# Reshaping a nanobody against a metallo-beta-lactamase

The starting design is a 113-residue nanobody set against a largely loop-built surface of a metallo-beta-lactamase. All structures and binding outcomes here are computed predictions, not measurements.

Target sequence: MKIEKILEPSFGENMYILVDEETKKCAVVDPGGAEDKILNYIKNNGLTLEYILLTHGHGDHIGAVKSIREKTGAKVVAHTDEKELLNDNRKNLSCMMPHCGPQELDADIYVNDKEKLTLGNLKLSFIHTPGHTKGGMCIRVNDDMFTGDTLFAGSIGRTDFIGGSYKELEKSLKKLSKYENDVKIHPGHGPSSTLGIEKTSNPYMSR

Starting nanobody: DVQLVESGGGLVQPGGSLRLSCAASESLYGLPLMAWYRQGPGEQRELVAVITLNGDTKYADSVKGRFTISRDNAKNMVYLLMSNLRPEDTAVYYCNRLFGGPWGQGTQVTVSS

Co-folded model of the target and the binder:
Amino acid sequence: MKIEKILEPSFGENMYILVDEETKKCAVVDPGGAEDKILNYIKNNGLTLEYILLTHGHGDHIGAVKSIREKTGAKVVAHTDEKELLNDNRKNLSCMMPHCGPQELDADIYVNDKEKLTLGNLKLSFIHTPGHTKGGMCIRVNDDMFTGDTLFAGSIGRTDFIGGSYKELEKSLKKLSKYENDVKIHPGHGPSSTLGIEKTSNPYMSR
Amino acid sequence: DVQLVESGGGLVQPGGSLRLSCAASESLYGLPLMAWYRQGPGEQRELVAVITLNGDTKYADSVKGRFTISRDNAKNMVYLLMSNLRPEDTAVYYCNRLFGGPWGQGTQVTVSS
């Protein structure tokens, strides 16, 4: 298994390519822009893109979804509670994003908490973590977790946009605290960390 | 955490201008997506303007053509130049990252005759 991090330079958003090296199947997580970087990585490594995985539907995480889906046929995956946000460019704030313009889209596969999908020989687990958005989710594979804008190294996502709730995010962080300390987190912004580090030093998790 | 300090608010007549400033405690090269928000009396905070690291901008329809967001990455400053101010622009104005970080205290803008 390989995880490639690609920084979207306009938004400072972390995009990820999850690769099953055995089967050469891959998924992209939160393609906010810079679709040529994603597509070139896939091409240069002989990969087949199976999924576009969305931790949540804000404009800086979805800006390249339509382009990548059209060019590859990959299936878009999101939590069922994110549909309203994805469908409305004002709610997802894409109407305020420079470059990509307003985005209104739908997922091909809507998942619920604890559901699983297969990527080649990899098992993807979906964890509903509302609070930053109503349908925000984390994606676990082996000892890695894509946390989107739920949990950052040393911080958390803001909760004052439409569909946000600090009370719900607090519950979601408590849910994540039950996972193993060695789980590596891959957030939507900023550096990677582990759940062990965040449980002890993140002001929003250690209290 | 990045600390963001807003300043430059005040009382101004309709049609007047103000320049708001936002000082960041860390390098703006690490803060690629910056924004101004405002919150009027009894209202929810609304997004007003966005600027990327390379200077691309987007504005809410209510301020388009009257407000200009800019950034000086070398000085760790973000600005909001407000022109042709109207009473409905009266609000506390906040600077922040678009998708993260804590709020500062904001700066009050009051447009009144």

Residues are numbered sequentially along each chain, without an antibody numbering scheme.

In the nanobody's first binding loop, CDR1, Pro32 and Leu33 rest on target Phe11. CDR2 and the nearby framework cover target Met96, Pro98 and His99. From CDR3, Leu98 meets target Met97, and Phe99 lies among target His58, Asp60, Leu93, Met97 and Phe161. Framework residues Tyr37, Arg45 and Trp103 face target Arg158 and Asp160.

Every replacement is made in the nanobody. Each mutant is built from and compared with the running best, initially the starting design.

## 1. Position 55

With serine in place of Gly55, predicted affinity roughly equals that of the running best. Neither residue makes steady contact with the target from this CDR2 position, and glycine stays.

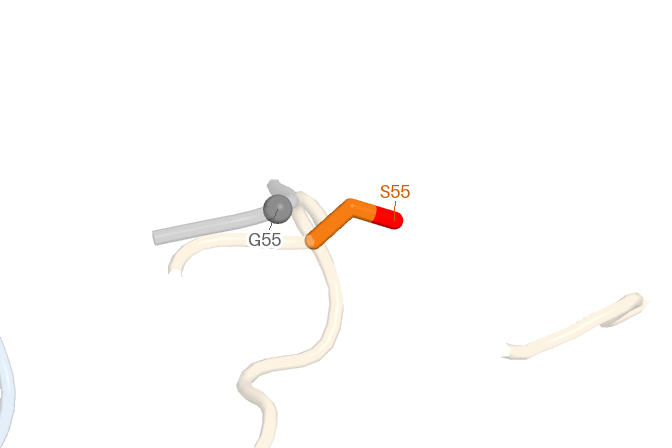
Serine in place of Gly55, with no target residue near enough to draw; close-ups show old side chains in gray, new ones in orange and target residues in blue. Dashes in these pictures mark polar contacts in a single prediction; a bond that most other predictions lack is treated as absent in the text.

## 2. Position 33

With tryptophan in place of Leu33, the modelled grip loosens. Leucine sits against target Phe11, whereas the mutant has no reliable placement. The large indole ring may not fit the same space, and leucine is retained.

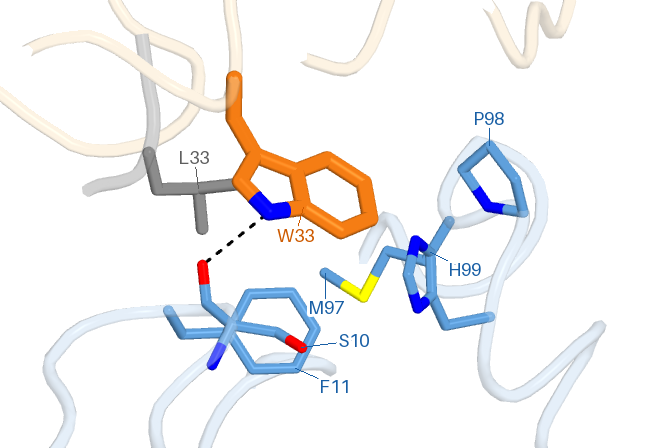
Tryptophan in place of Leu33, near target Ser10, Phe11 and Met97.

## 3. Positions 59 and 99

The mutant with glutamine in place of Tyr59 and tryptophan in place of Phe99 is a keeper, predicted to bind better. Position 59 only grazes target Met96 before and after, while nanobody Ala60 gains contact with that methionine.

Trp99 preserves the phenylalanine's packing and adds hydrogen bonds to target Asp60 and, backbone to backbone, to target Arg158. An indole offers both an aromatic face and an NH donor, which plausibly suits a greasy pocket containing a carboxylate. Neither replacement is tested alone, and both enter the running best.

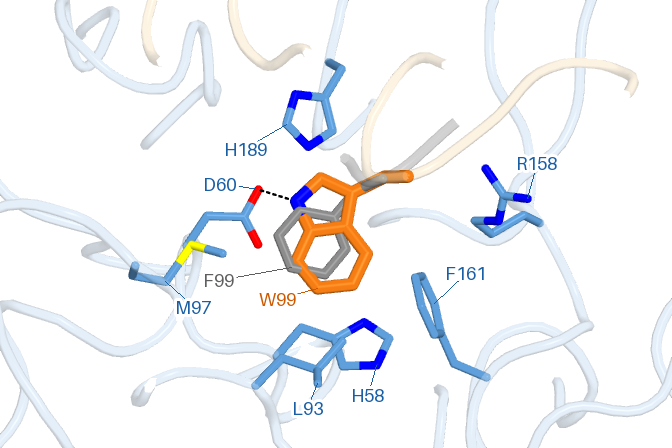
Tryptophan in place of Phe99, among target His58, Asp60, Leu93, Met97, Arg158 and Phe161.

## 4. Positions 33 and 96

With glutamate in place of Leu33 and tyrosine in place of Asn96, predicted affinity is severely compromised. In the running best, Leu33 touches target Phe11 and Asp60, while CDR3's Asn96 skims target Arg158. The mutant cannot be positioned with confidence and is discarded. A carboxylate beside target Asp60 could be repelled, though the tyrosine may also contribute.

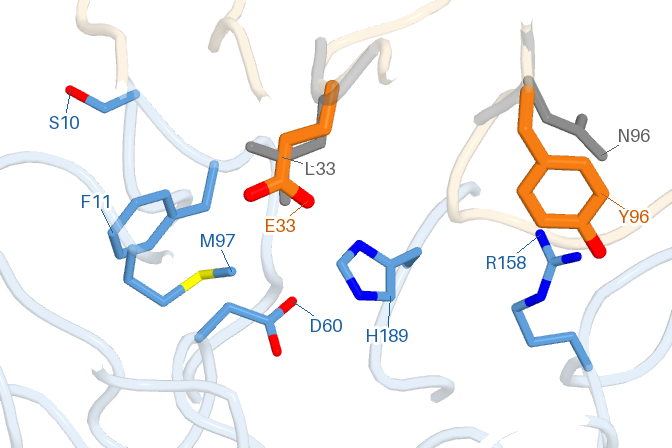
Glutamate in place of Leu33 and tyrosine in place of Asn96, laid onto the earlier design's pose near target Phe11, Asp60 and Arg158.

## 5. Positions 96 and 98

Glutamine in place of Asn96 and tyrosine in place of Leu98 likely give much worse binding. The originals lightly touch target Arg158 and lean on target Met97, respectively. With no dependable pose for the mutant, crowding by the larger side chains is only a guess. Neither is kept.

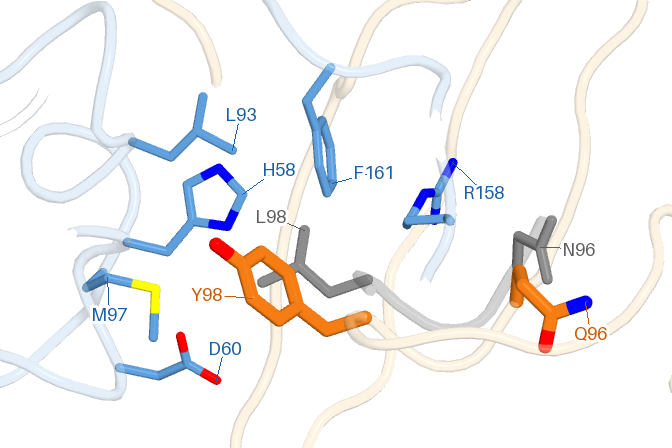
Glutamine in place of Asn96 and tyrosine in place of Leu98, near target Leu93, Met97 and Arg158.

## 6. Positions 99 and 101

With phenylalanine in place of Trp99 and serine in place of Gly101, computed affinity turns out lower. Phenylalanine fills the same pocket, but the hydrogen bonds to target Asp60 and Arg158 disappear. Serine, like glycine, just brushes target Arg158. This supports a role for tryptophan without clearing the serine, and both original residues stay.

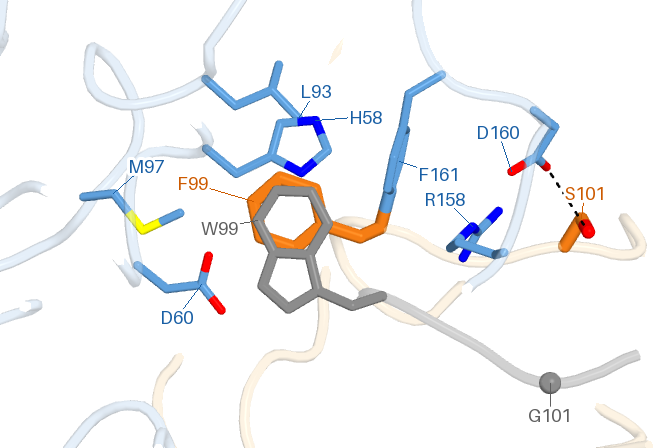
Phenylalanine in place of Trp99 and serine in place of Gly101, near target Asp60, Met97 and Arg158.

## 7. Positions 32 and 56

The predicted affinity conferred by asparagine in place of Pro32 and lysine in place of Asp56 trails that of the running best. Asparagine trades proline's packing on target Phe11 and Gly12 for a hydrogen bond to the Phe11 backbone. Lysine loses aspartate's hydrogen bond to target His99 and makes only glancing contacts. Nanobody Val50 gains contact with target Pro98, apparently too little compensation, and the pair is dropped.

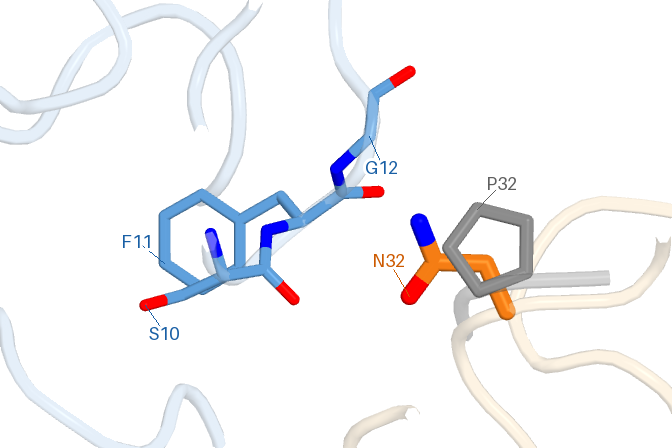
Asparagine in place of Pro32, beside target Ser10, Phe11 and Gly12.

## 8. Position 33

With tyrosine in place of Leu33, the modelled grip loosens sharply. Leucine's seat against target Phe11 and Asp60 gives way to an uncertain pose. As with tryptophan, an aromatic ring seems to be the wrong shape here, so leucine remains.

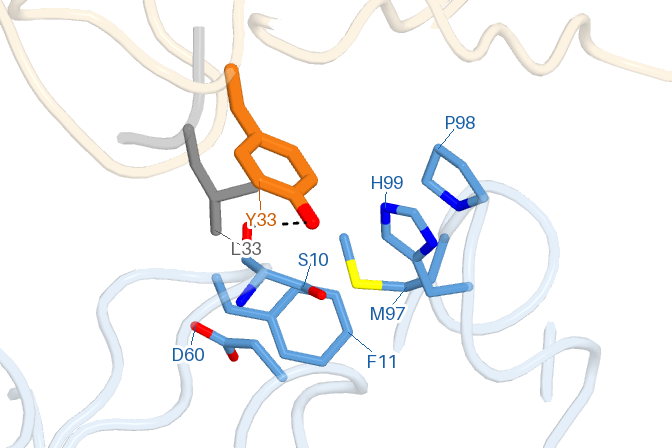
Tyrosine in place of Leu33, near target Phe11, Asp60 and Met97.

## 9. Positions 33 and 98

The mutant with asparagine in place of Leu33 and proline in place of Leu98 is dropped, being predicted to bind far worse. The leucines supply nonpolar surface to target Phe11 and Met97, and no trustworthy pose emerges without them. Asparagine is polar and proline constrains the backbone, so either could be responsible.

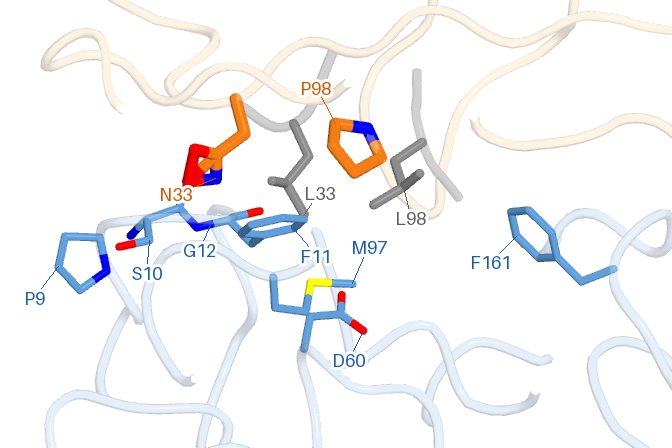
Asparagine in place of Leu33 and proline in place of Leu98, near target Phe11, Asp60 and Met97.

## 10. Positions 32 and 33

With arginine in place of Pro32 and tyrosine in place of Leu33, predicted affinity is badly compromised. Both CDR1 residues resting on target Phe11 become bulkier, and the pose is unresolved. Tyrosine alone already carries a large penalty, so little can be learned about arginine. Neither is adopted.

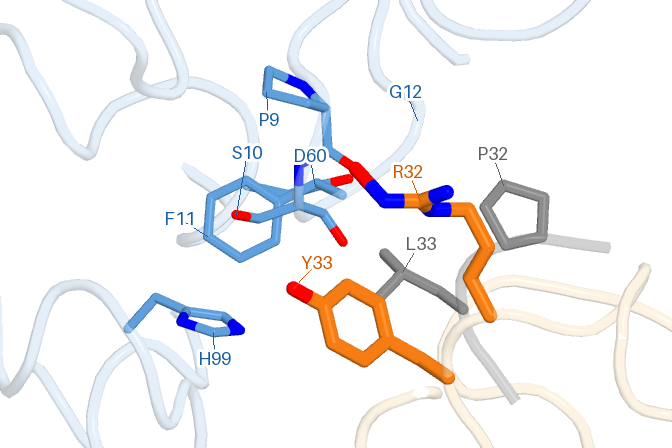
Arginine in place of Pro32 and tyrosine in place of Leu33, near target Phe11, Gly12 and Asp60.

## 11. Positions 33 and 56

Isoleucine in place of Leu33 and threonine in place of Asp56 likely mean much worse binding. The originals engage target Phe11, Asp60 and His99, but the mutant has no convincing placement and is set aside. Isoleucine branches closer to the backbone than leucine, so shape may matter as well as hydrophobicity. Losing the aspartate could equally explain the result.

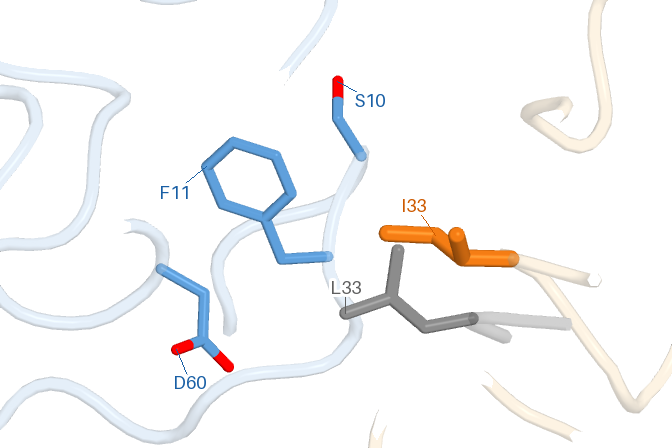
Isoleucine in place of Leu33, beside target Ser10, Phe11 and Asp60.

## 12. Positions 32 and 50

With glutamine in place of Pro32 and leucine in place of Val50, computed affinity turns out far lower. Proline lies against target Phe11 and Gly12, and CDR2's valine against target Met96. Longer side chains might disturb either fit, but the pose is too uncertain to tell. The running best stands.

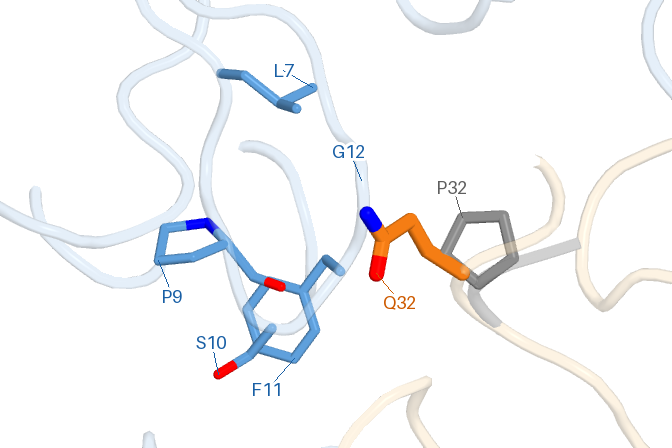
Glutamine in place of Pro32, near target Ser10, Phe11 and Gly12.

## 13. Positions 98 and 99

The predicted affinity conferred by proline in place of Leu98 and phenylalanine in place of Trp99 falls below that of the running best. The pair alters CDR3 where it meets target Met97 and removes the indole NH available to target Asp60. No reliable pose shows which matters more, and both are rejected.

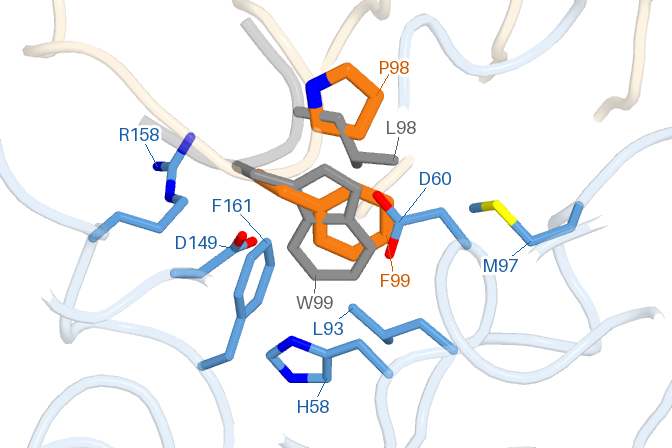
Proline in place of Leu98 and phenylalanine in place of Trp99, near target Asp60, Met97 and Phe161.

## 14. Positions 33 and 101

With valine in place of Leu33 and glutamate in place of Gly101, the modelled grip loosens. Valine still reaches target Phe11 but no longer Asp60. Glutamate lies more fully against target Arg158 than glycine does, yet brings negative charge close to target Asp160.

Nanobody Tyr37 and Leu98 gain hydrogen bonds to target Arg158, and Leu98 reaches target Phe11, while nanobody Thr52, Asp56 and Ala60 lose packing on the target's Met96 to His99 stretch. The interface seems to shift at a net cost, and the pair is not kept.

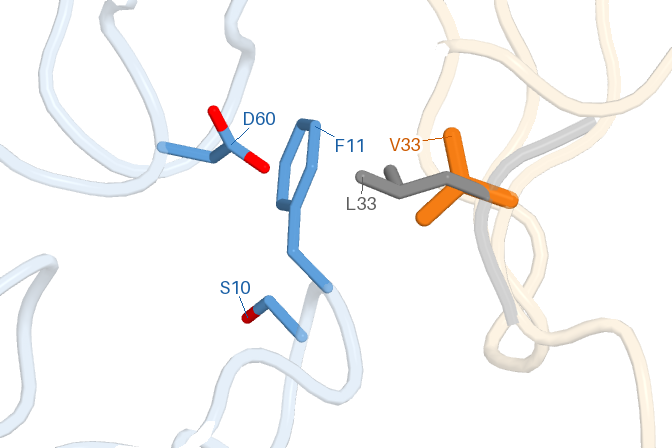
Valine in place of Leu33, beside target Ser10, Phe11 and Asp60.

## 15. Position 100

The mutant with methionine in place of Gly100 is kept, with better predicted binding. The backbone hydrogen bond to target Arg158 survives, and the new side chain reaches target Phe152 and His189. A flexible, nonpolar chain probably suits these rings, covering surface that glycine leaves unused. This mutant becomes the running best.

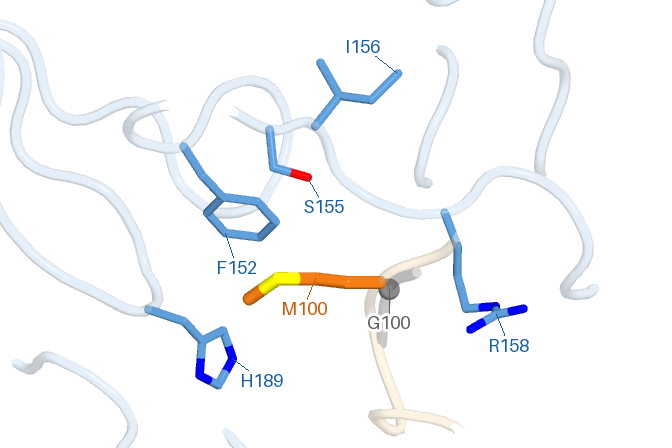
Methionine in place of Gly100, near target Phe152, Arg158 and His189.

## 16. Position 101

With glutamine in place of Gly101, predicted affinity is heavily compromised. Glutamine makes fuller contact with target Arg158, as does nanobody Tyr37, which also gains a hydrogen bond to it. These contacts do not explain the decline. Since mutants carrying serine or glutamate here also lose ground, the loop may need glycine's small size or backbone freedom. Glycine stays.

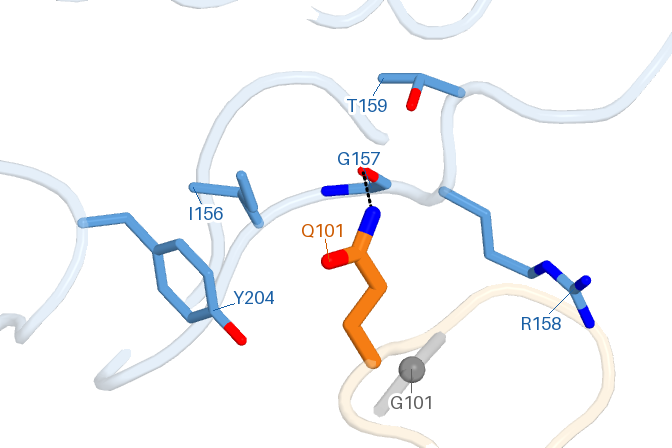
Glutamine in place of Gly101, near target Gly157, Arg158 and Tyr204.

## 17. Positions 98 and 102

Methionine in place of Leu98 and glutamate in place of Pro102 likely give better binding. Methionine maintains the contact with target Met97. Where proline has no steady partner, glutamate rests on target Tyr204 and hydrogen-bonds to it, as a carboxylate can with a phenolic hydroxyl. Nanobody Arg45 also regains its salt bridge to target Asp160. The replacements' separate effects are unknown, and both are carried forward.

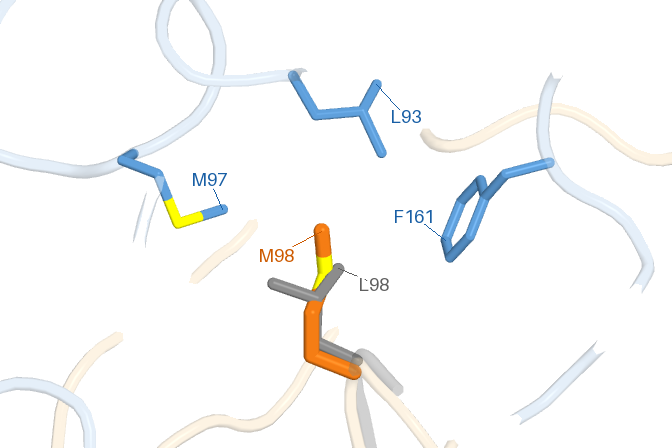
Methionine in place of Leu98, near target Leu93, Met97 and Phe161.

## The resulting design

The best design overall carries Gln59, Met98, Trp99, Met100 and Glu102. It is predicted to bind far better than the starting nanobody, with a confidently modelled interface.

Final sequence: DVQLVESGGGLVQPGGSLRLSCAASESLYGLPLMAWYRQGPGEQRELVAVITLNGDTKQADSVKGRFTISRDNAKNMVYLLMSNLRPEDTAVYYCNRMWMGEWGQGTQVTVSS

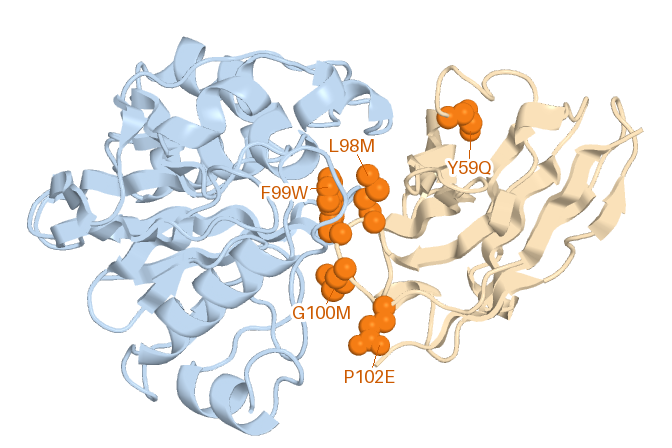
The final complex, with the target in pale blue, the nanobody in pale orange and side chains that differ from the start as orange spheres.

## What this target wants from a binder

The predictions favor a CDR3 that combines packing with well-placed hydrogen bonds. At position 99, that means tryptophan, filling the pocket of target His58, Leu93, Met97 and Phe161 while bonding to target Asp60. Position 100 suits methionine against target Phe152 and His189, the only gain traced to a single replacement. Leucine or methionine at 98 covers target Met97, and glutamate at 102 reaches target Tyr204. The loop's backbone holds target Arg158, with glycine preferred at 101.

Around this core, the models favor keeping Pro32 and Leu33 on target Phe11, nonpolar Leu47 and Val50 on target Met96, and Asp56 beside target His99. Framework Arg45 and Asp61 supply complementary charges to target Asp160 and Arg90.

The predictions argue most clearly against aromatic rings at 33 and glutamine at 101. Evidence from paired replacements also discourages other residues at 32, 33, 56 and 96, and proline or tyrosine at 98. Added contacts appear to help only when the existing fit is preserved.